Client: My target is a plasmid stabilization protein from unclassified Devosia: MIVVQLTPAAVEDLADIARFIVVDSPSRAASFVQELVEACEGLADHPERFAMLDRYEHKALRRRPIGQYLIVYRILNSGVEVIRVLSAWQDLDDALDGL

My starting antibody Fv is: VH: QVQLVQSGAEVKKPGSSVKVSCKASGGTSNINDISWVRQAPGQGLEWMGWIDLSMEMDNYAQKFQGRVIITADESSNTAYMELNSLKSEDTAVYYCAKALKWKSKDRGKTLNVGLDIWGQGTMVTVSS VL: DIVLTQTPLSLPVSLGDQASISCRSSQSVVHFLGITFFHWYLQKPGQSPKLLIYKVSDRASGVPDRFSGSGSGTDFTLKISRVEAEDLGVYFCSQNKSPRTYTFGAGTKLELK

In silico complex, binder last:
């Protein structure tokens, strides 16, 4: 069984997304954040099916797009690690600085 | 100082295609993310789409979906916009542009705001 | 889609006048982290647009302090305290509340009387 774990940064990313959506549509916030969480957990099923990020192949980072969001993760011997959940507003390289 | 230099003016027949290039140069410039905007003669500005090479994402305005292809070549530091099935209504100046990167104080996130750096524009004339 | 409506479409002035341009959005553009993704551009004849004001009130690099932006929610204003010859051209308001997806107002032509 492949275990999916979210980094503290990824958990904070989801919290930020929830806060943002609640301002515009409280009912959509709960459902959309649940969709993102399910997409993260669903990486346990064939996690290699999504492509690597070209610029981060040396760190084995992969990406799963969901609407205007991007789940950044990697596959380890211990399971799947979700690094970040980013929005298209953000600069990817800045968000991944320090990895 | 970053500059965006576009390819020269083109005259095209209806039904053909055009491919406009946009090369980034100067400073620590790169073609990571580019937006395309057009302006018909005497008209306002119309956003067409964007590409982000880091996220490997693109998006197009619905009006252009299926007719426009935005690509970029990191090795040559050049982006391209290809518009197919040209009509006379496509006569316009086509601009590439880069967004200003603004760092928020909250958690230090860097966000894209207004379009700061613009190419010089490429006039595309579609006439029989 | 968020529609931006500029008024007036033409604004004749004398040099030294104060000028005021309004833009109204069809929806609120207050967005991510409470940030308002609303901007102003100036396009002089034969030139590319130039970013003038971003995030409602922040001046872009090199923009003189006679330019000021204000507003909130759906109503935004650009003011020029004393119009100079170099300020003549077409002003566009713009928003990108959806990430990197821009819409523009129809433009306001600032021109001499």
């Amino acid at each position: 069984m492949i275990v999916v774990q979210l980094t503290p940064a990824a958990v904070e990313d989801l919290a930020d997304i929830a806060r943002f959506i609640v301002v515009d549509s409280p009912s959509r916030a709960a459902s959309f954040v649940q969709e993102l969480v399910e997409a993260c957990e669903g990486l346990a099923d064939h996690p290699e099916r999504f492509a690597m990020l070209d610029r981060y192949e040396h760190k084995a980072l992969r990406r799963r797009p969901i609407g205007q969001y991007l789940i950044v993760y990697r596959i380890l011997n211990s399971g799947v690690e979700v690094i970040r959940v980013l929005s298209a507003w953000q600069d990817l390289d800045d968000a991944l600085d320090g990895l | 100082q970053v500059q965006l230099v576009q390819s020269g003016a083109e005259v095209k027949k209806p039904g053909s295609s055009v491919k406009v290039s946009c090369k980034a140069s100067g400073g620590t410039s790169n073609i990571n993310d580019i937006s395309w905007v057009r302006q018909a003669p005497g008209q306002g500005l119309e956003w067409m789409g964007w590409i982000d090479l880091s996220m490997e994402m693109d998006n197009y305005a619905q009006k252009f979906q299926g007719r426009v292809i935005i690509t970029a070549d990191e090795s040559s530091n050049t982006a391209y916009m290809e518009l197919n099935s040209l009509k006379s209504e496509d006569t316009a100046v086509y601009y590439c542009a880069k967004a200003l990167k603004w760092k928020s104080k909250d958690r230090g996130k860097t966000l894209n705001v207004g379009l700061d750096i613009w190419g010089q524009g490429t006039m595309v004339t579609v006439s029989s | 889609d968020i529609v931006l409506t500029q008024t007036p479409l033409s604004l004749p002035v004398s040099l030294g006048d104060q000028a005021s341009i309004s833009c109204r959005s069809s929806q609120s553009v207050v967005h991510f982290l409470g940030i308002t993704f609303f901007h102003w551009y100036l396009q002089k004849p034969g030139q590319s647009p130039k970013l003038l004001i971003y995030k409602v009130s922040d001046r872009a690099s090199g923009v003189p302090d006679r330019f000021s932006g204000s507003g909130s929610g759906t109503d935004f204003t650009l003011k020029i305290s004393r119009v100079e010859a170099e300020d003549l051209g077409v002003y566009f308001c713009s928003q990108n509340k959806s990430p990197r997806t821009y819409t523009f107002g129809a433009g306001t032509k600032l021109e001499l009387k």

What does the site look like?

Consultant: The structures and binding outcomes we discuss are computational predictions, not measurements. Numbering runs sequentially along each chain, without an antibody scheme.

Target W89 sits in a loop, surrounded by light H31, F37 and P99 and heavy L111. Heavy CDR-H3 pairs positive charges with target E12, D16 and D91, while CDR-H2 meets target R55, R63, L70, A88 and L92. Each candidate is compared with the parent, the best design so far.

Client: What does heavy N32D do in CDR-H1?

Consultant: Predicted binding is unchanged, so the parent stays. A hydrogen bond to target R55 becomes a salt bridge, but heavy S54 loses its hydrogen bonds to target R55 and D93. These effects may cancel.

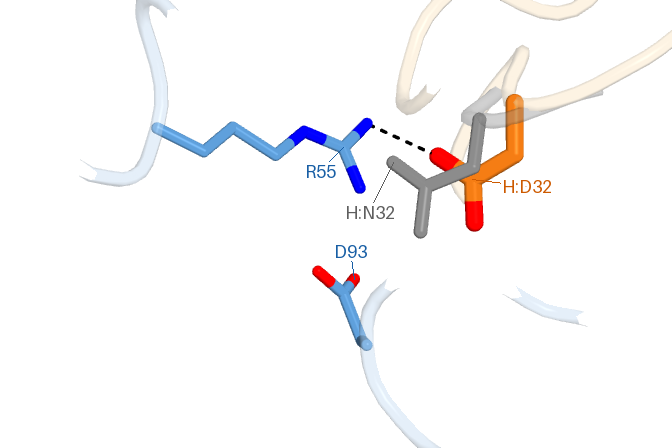
Heavy N32D beside target R55 and D93, with the old side chain gray, the new one orange and target residues blue. The close-ups each come from a single predicted structure, whose polar contacts are dashed; the text goes by what most predictions agree on, which may be fewer bonds.

Client: And light H31D in CDR-L1?

Consultant: It is predicted to weaken binding. Histidine rests against target W89, while the aspartate candidate cannot be placed reliably. A short, charged side chain may cover the tryptophan poorly.

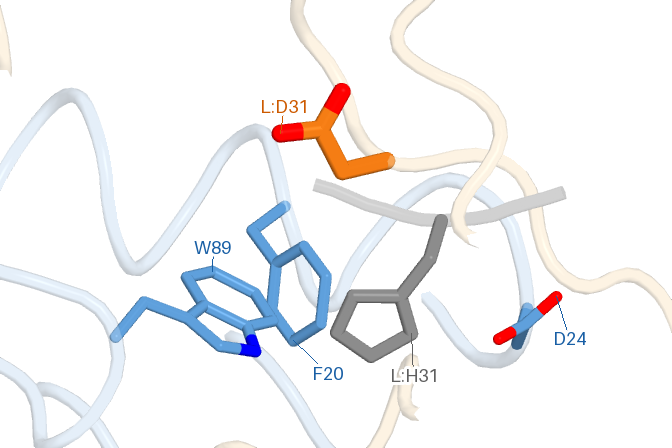
Light H31D with target F20, D24 and W89.

Client: How about heavy K101H in CDR-H3?

Consultant: It scores about level with the parent and is not kept. Lysine packs against target D91 and forms a salt bridge, whereas histidine only grazes it. That bridge seems dispensable here.

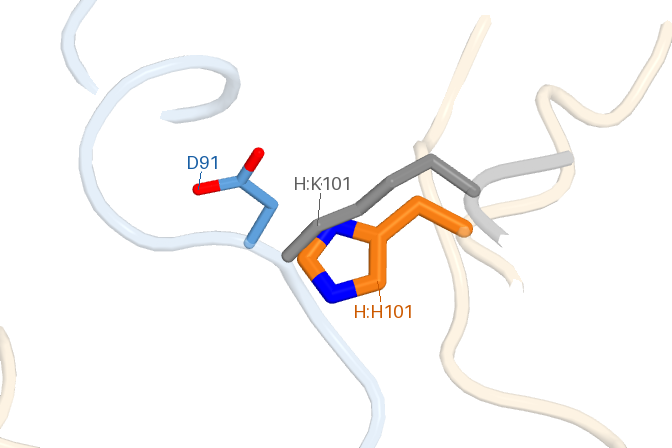
Heavy K101H beside target D91.

Client: What happens with heavy E56W in CDR-H2?

Consultant: Predicted binding is reduced. Glutamate forms a salt bridge with target R63 and hydrogen-bonds to the backbone of target D54, despite their like charges. The candidate's pose is uncertain, so lost polar contacts and excess bulk are only possible causes.

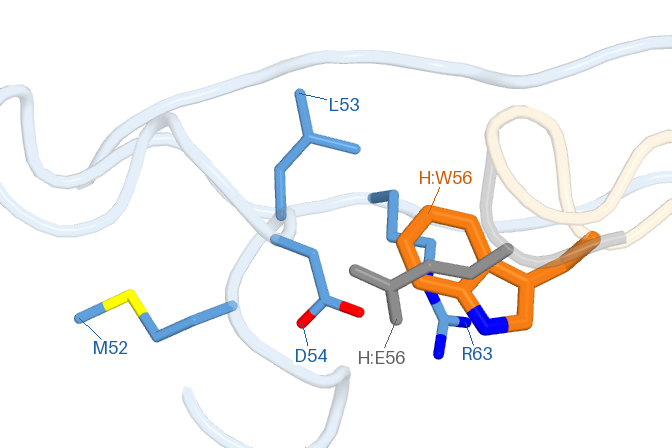
Heavy E56W with target M52, L53, D54 and R63.

Client: And its neighbor, heavy M57Y?

Consultant: That is computed to be strongly unfavorable. Methionine merely brushes target G67 and Q68, and tyrosine yields no dependable pose. A rigid ring may not fit, but such light contacts don't explain so large a loss.

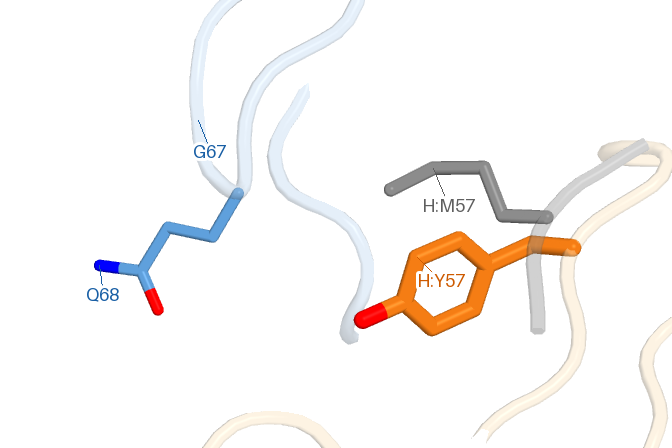
Heavy M57Y near target G67 and Q68.

Client: What about light F37Y in CDR-L1?

Consultant: Predicted binding is greatly improved, and this becomes the parent. Both rings lie against target W89, but new contacts appear nearby: light H31 with target I21, light F32 with target Q90, and light L33 with target D16. The added hydroxyl may help reseat the loop.

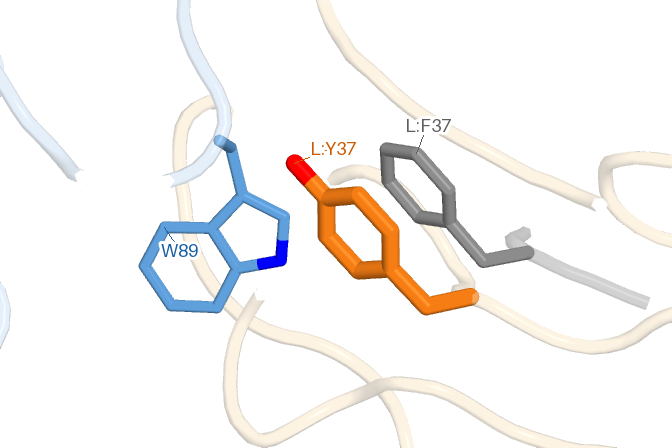
Light F37Y beside target W89.

Client: How does heavy S54P fare in CDR-H2?

Consultant: It is computed to be neutral, so serine stays. Proline gives up hydrogen bonds to target R55 and D93 and packs against both instead, still touching target L92. The trade appears even.

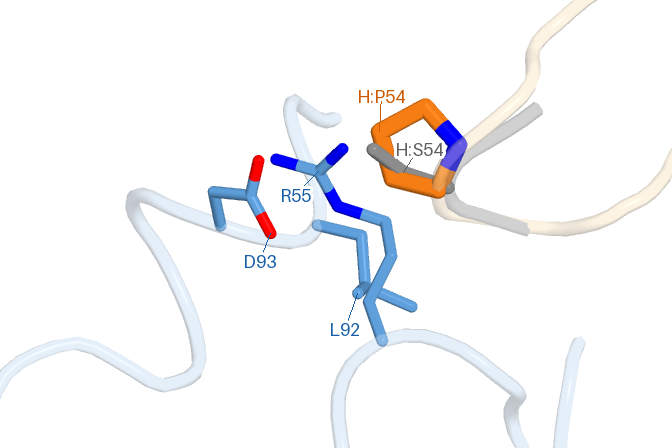
Heavy S54P with target R55, L92 and D93.

Client: And heavy L111I in CDR-H3?

Consultant: Predicted binding is essentially unchanged, and leucine remains. Both isomers contact target W89 and Q90, suggesting that either hydrophobic shape fits.

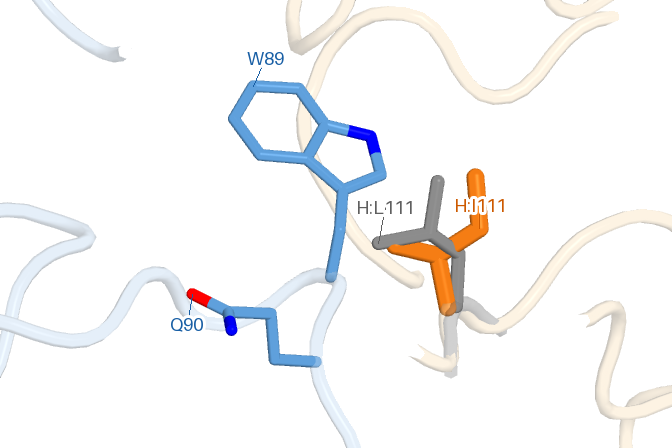
Heavy L111I beside target W89 and Q90.

Client: What does light Y37V do?

Consultant: It is predicted to destabilize the complex severely. Tyrosine packs against target W89, while valine leaves the pose unresolved. Phenylalanine also makes that contact, so this position probably needs the reach and broad face of an aromatic ring.

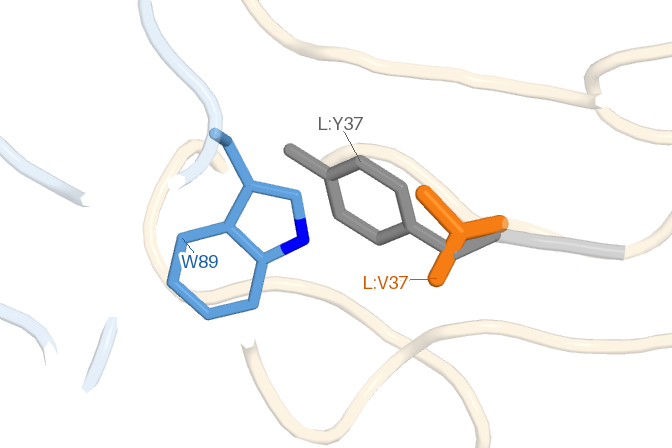
Light Y37V laid onto the parent's pose, beside target W89.

Client: How about heavy N112F in CDR-H3?

Consultant: It is predicted to strengthen binding and joins light F37Y in the parent. Asparagine's side-chain hydrogen bond to the target W89 backbone goes, but the bond between the two backbones survives. Phenylalanine adds packing against target W89, Q90 and D91, which plausibly outweighs the loss.

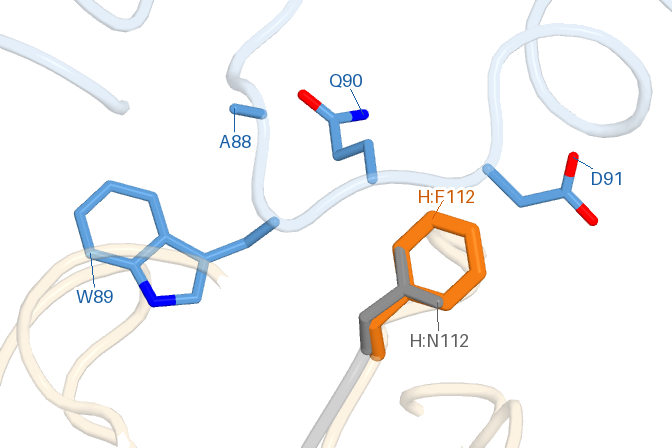
Heavy N112F with target A88, W89, Q90 and D91.

Client: What about light Q27K/F32L in CDR-L1?

Consultant: The pair scores below the parent. Neither residue at light 27 contacts the target consistently. Light F32 lies against target S87, W89 and Q90, whereas leucine meets target R19, and light H31 also leaves target W89. That shift may be the cost, though neither mutation is tested alone.

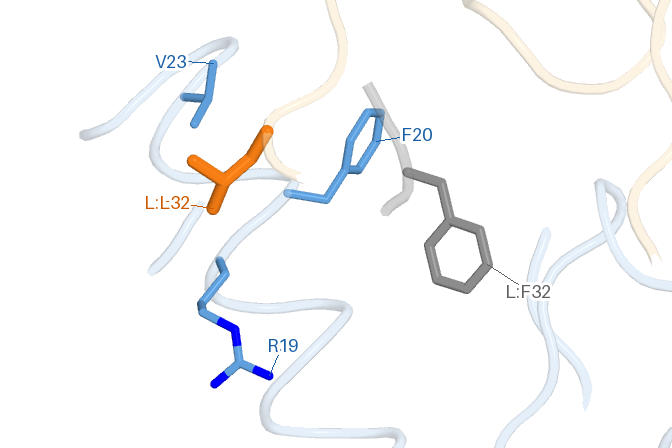
Light F32L near target R19, F20 and V23, with the parent laid onto the new pose.

Client: And heavy K101G?

Consultant: This one is computed to be unfavorable. Glycine loses both the packing and the salt bridge with target D91, and heavy F112 stops packing against target W89. Since histidine is tolerated in an earlier parent, lost bulk or added loop flexibility may matter more than charge.

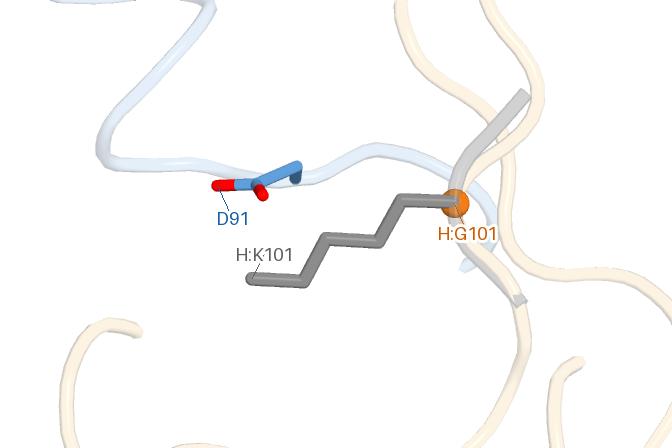
Heavy K101G beside target D91.

Client: What does light H31E give?

Consultant: Predicted binding is unchanged, and the parent stays. Glutamate keeps histidine's contact with target W89. Elsewhere, heavy K103 gains a salt bridge to target D94, while heavy F112 loses its packing against target W89. Aspartate's trouble may therefore be length rather than charge, although the parents differ.

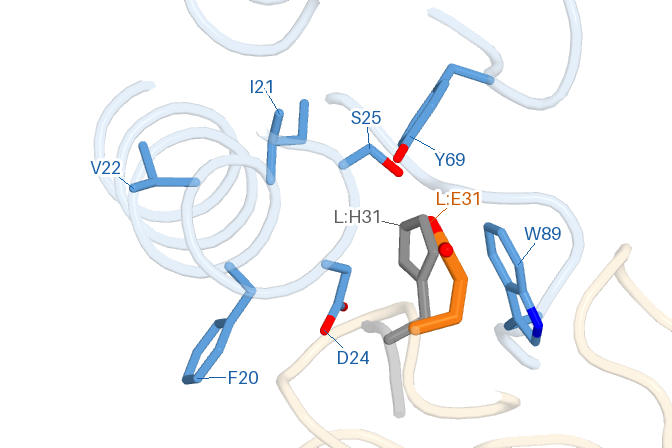
Light H31E with target residues including F20, D24 and W89.

Client: How does light P99M fare in CDR-L3?

Consultant: It scores far below the parent. Proline nestles against target Q68, A88 and W89, while methionine keeps only Q68. The compact ring probably supplies both a close fit and a fixed loop shape.

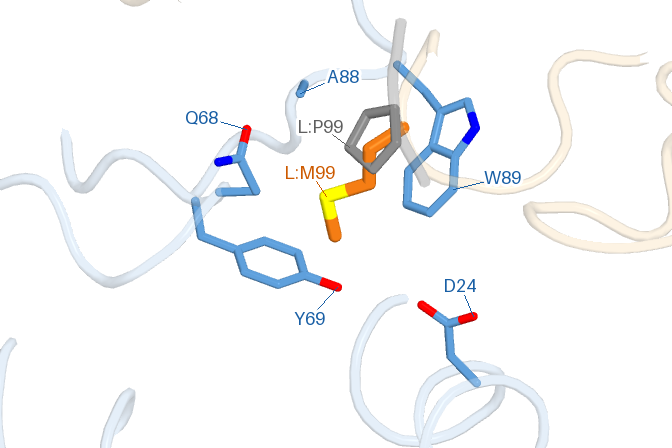
Light P99M with target D24, Q68, Y69, A88 and W89.

Client: And heavy S54P/light N96A?

Consultant: Together they are predicted to stabilize the complex, and both are kept. Proline again packs against target R55, L92 and D93. In CDR-L3, alanine settles against target W89, which asparagine hardly reaches, though light H31 loses that contact. Proline's earlier neutrality hints that alanine contributes, but no candidate isolates it.

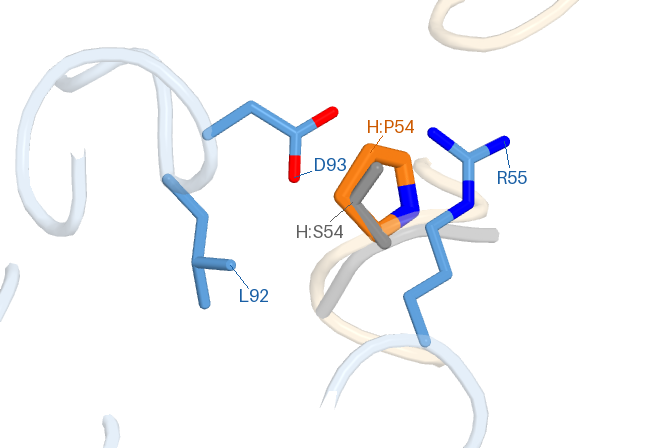
Heavy S54P beside target R55, L92 and D93.

Client: Which design is best overall?

Consultant: The one carrying heavy S54P/N112F and light F37Y/N96A. Its predicted binding is greatly improved over the start, and its interface is modelled with confidence. Its sequence is: VH: QVQLVQSGAEVKKPGSSVKVSCKASGGTSNINDISWVRQAPGQGLEWMGWIDLPMEMDNYAQKFQGRVIITADESSNTAYMELNSLKSEDTAVYYCAKALKWKSKDRGKTLFVGLDIWGQGTMVTVSS VL: DIVLTQTPLSLPVSLGDQASISCRSSQSVVHFLGITYFHWYLQKPGQSPKLLIYKVSDRASGVPDRFSGSGSGTDFTLKISRVEAEDLGVYFCSQAKSPRTYTFGAGTKLELK

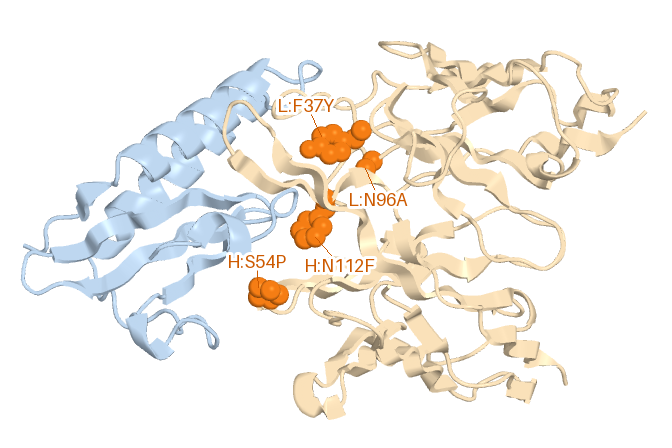
The final complex, with the target pale blue, the binder pale orange and mutated side chains as orange spheres.

Client: So what does this target want from a binder?

Consultant: The predictions favor close packing around target A88 to D91, especially W89. That means tyrosine at light 37, proline at light 99, phenylalanine at heavy 112, and leucine or isoleucine at heavy 111. Alanine at light 96 with proline at heavy 54 is favored as a pair.

Around that core, they favor keeping glutamate at heavy 56 near target R63, methionine at heavy 57, lysine or histidine at heavy 101, and histidine or glutamate at light 31. Heavy R107 and K109 complement the target's acidic helix around D16, though no candidate tests them.

They argue against large aromatics at heavy 56 or 57, glycine at heavy 101, aspartate at light 31, valine at light 37, methionine at light 99, and the light Q27K/F32L pair.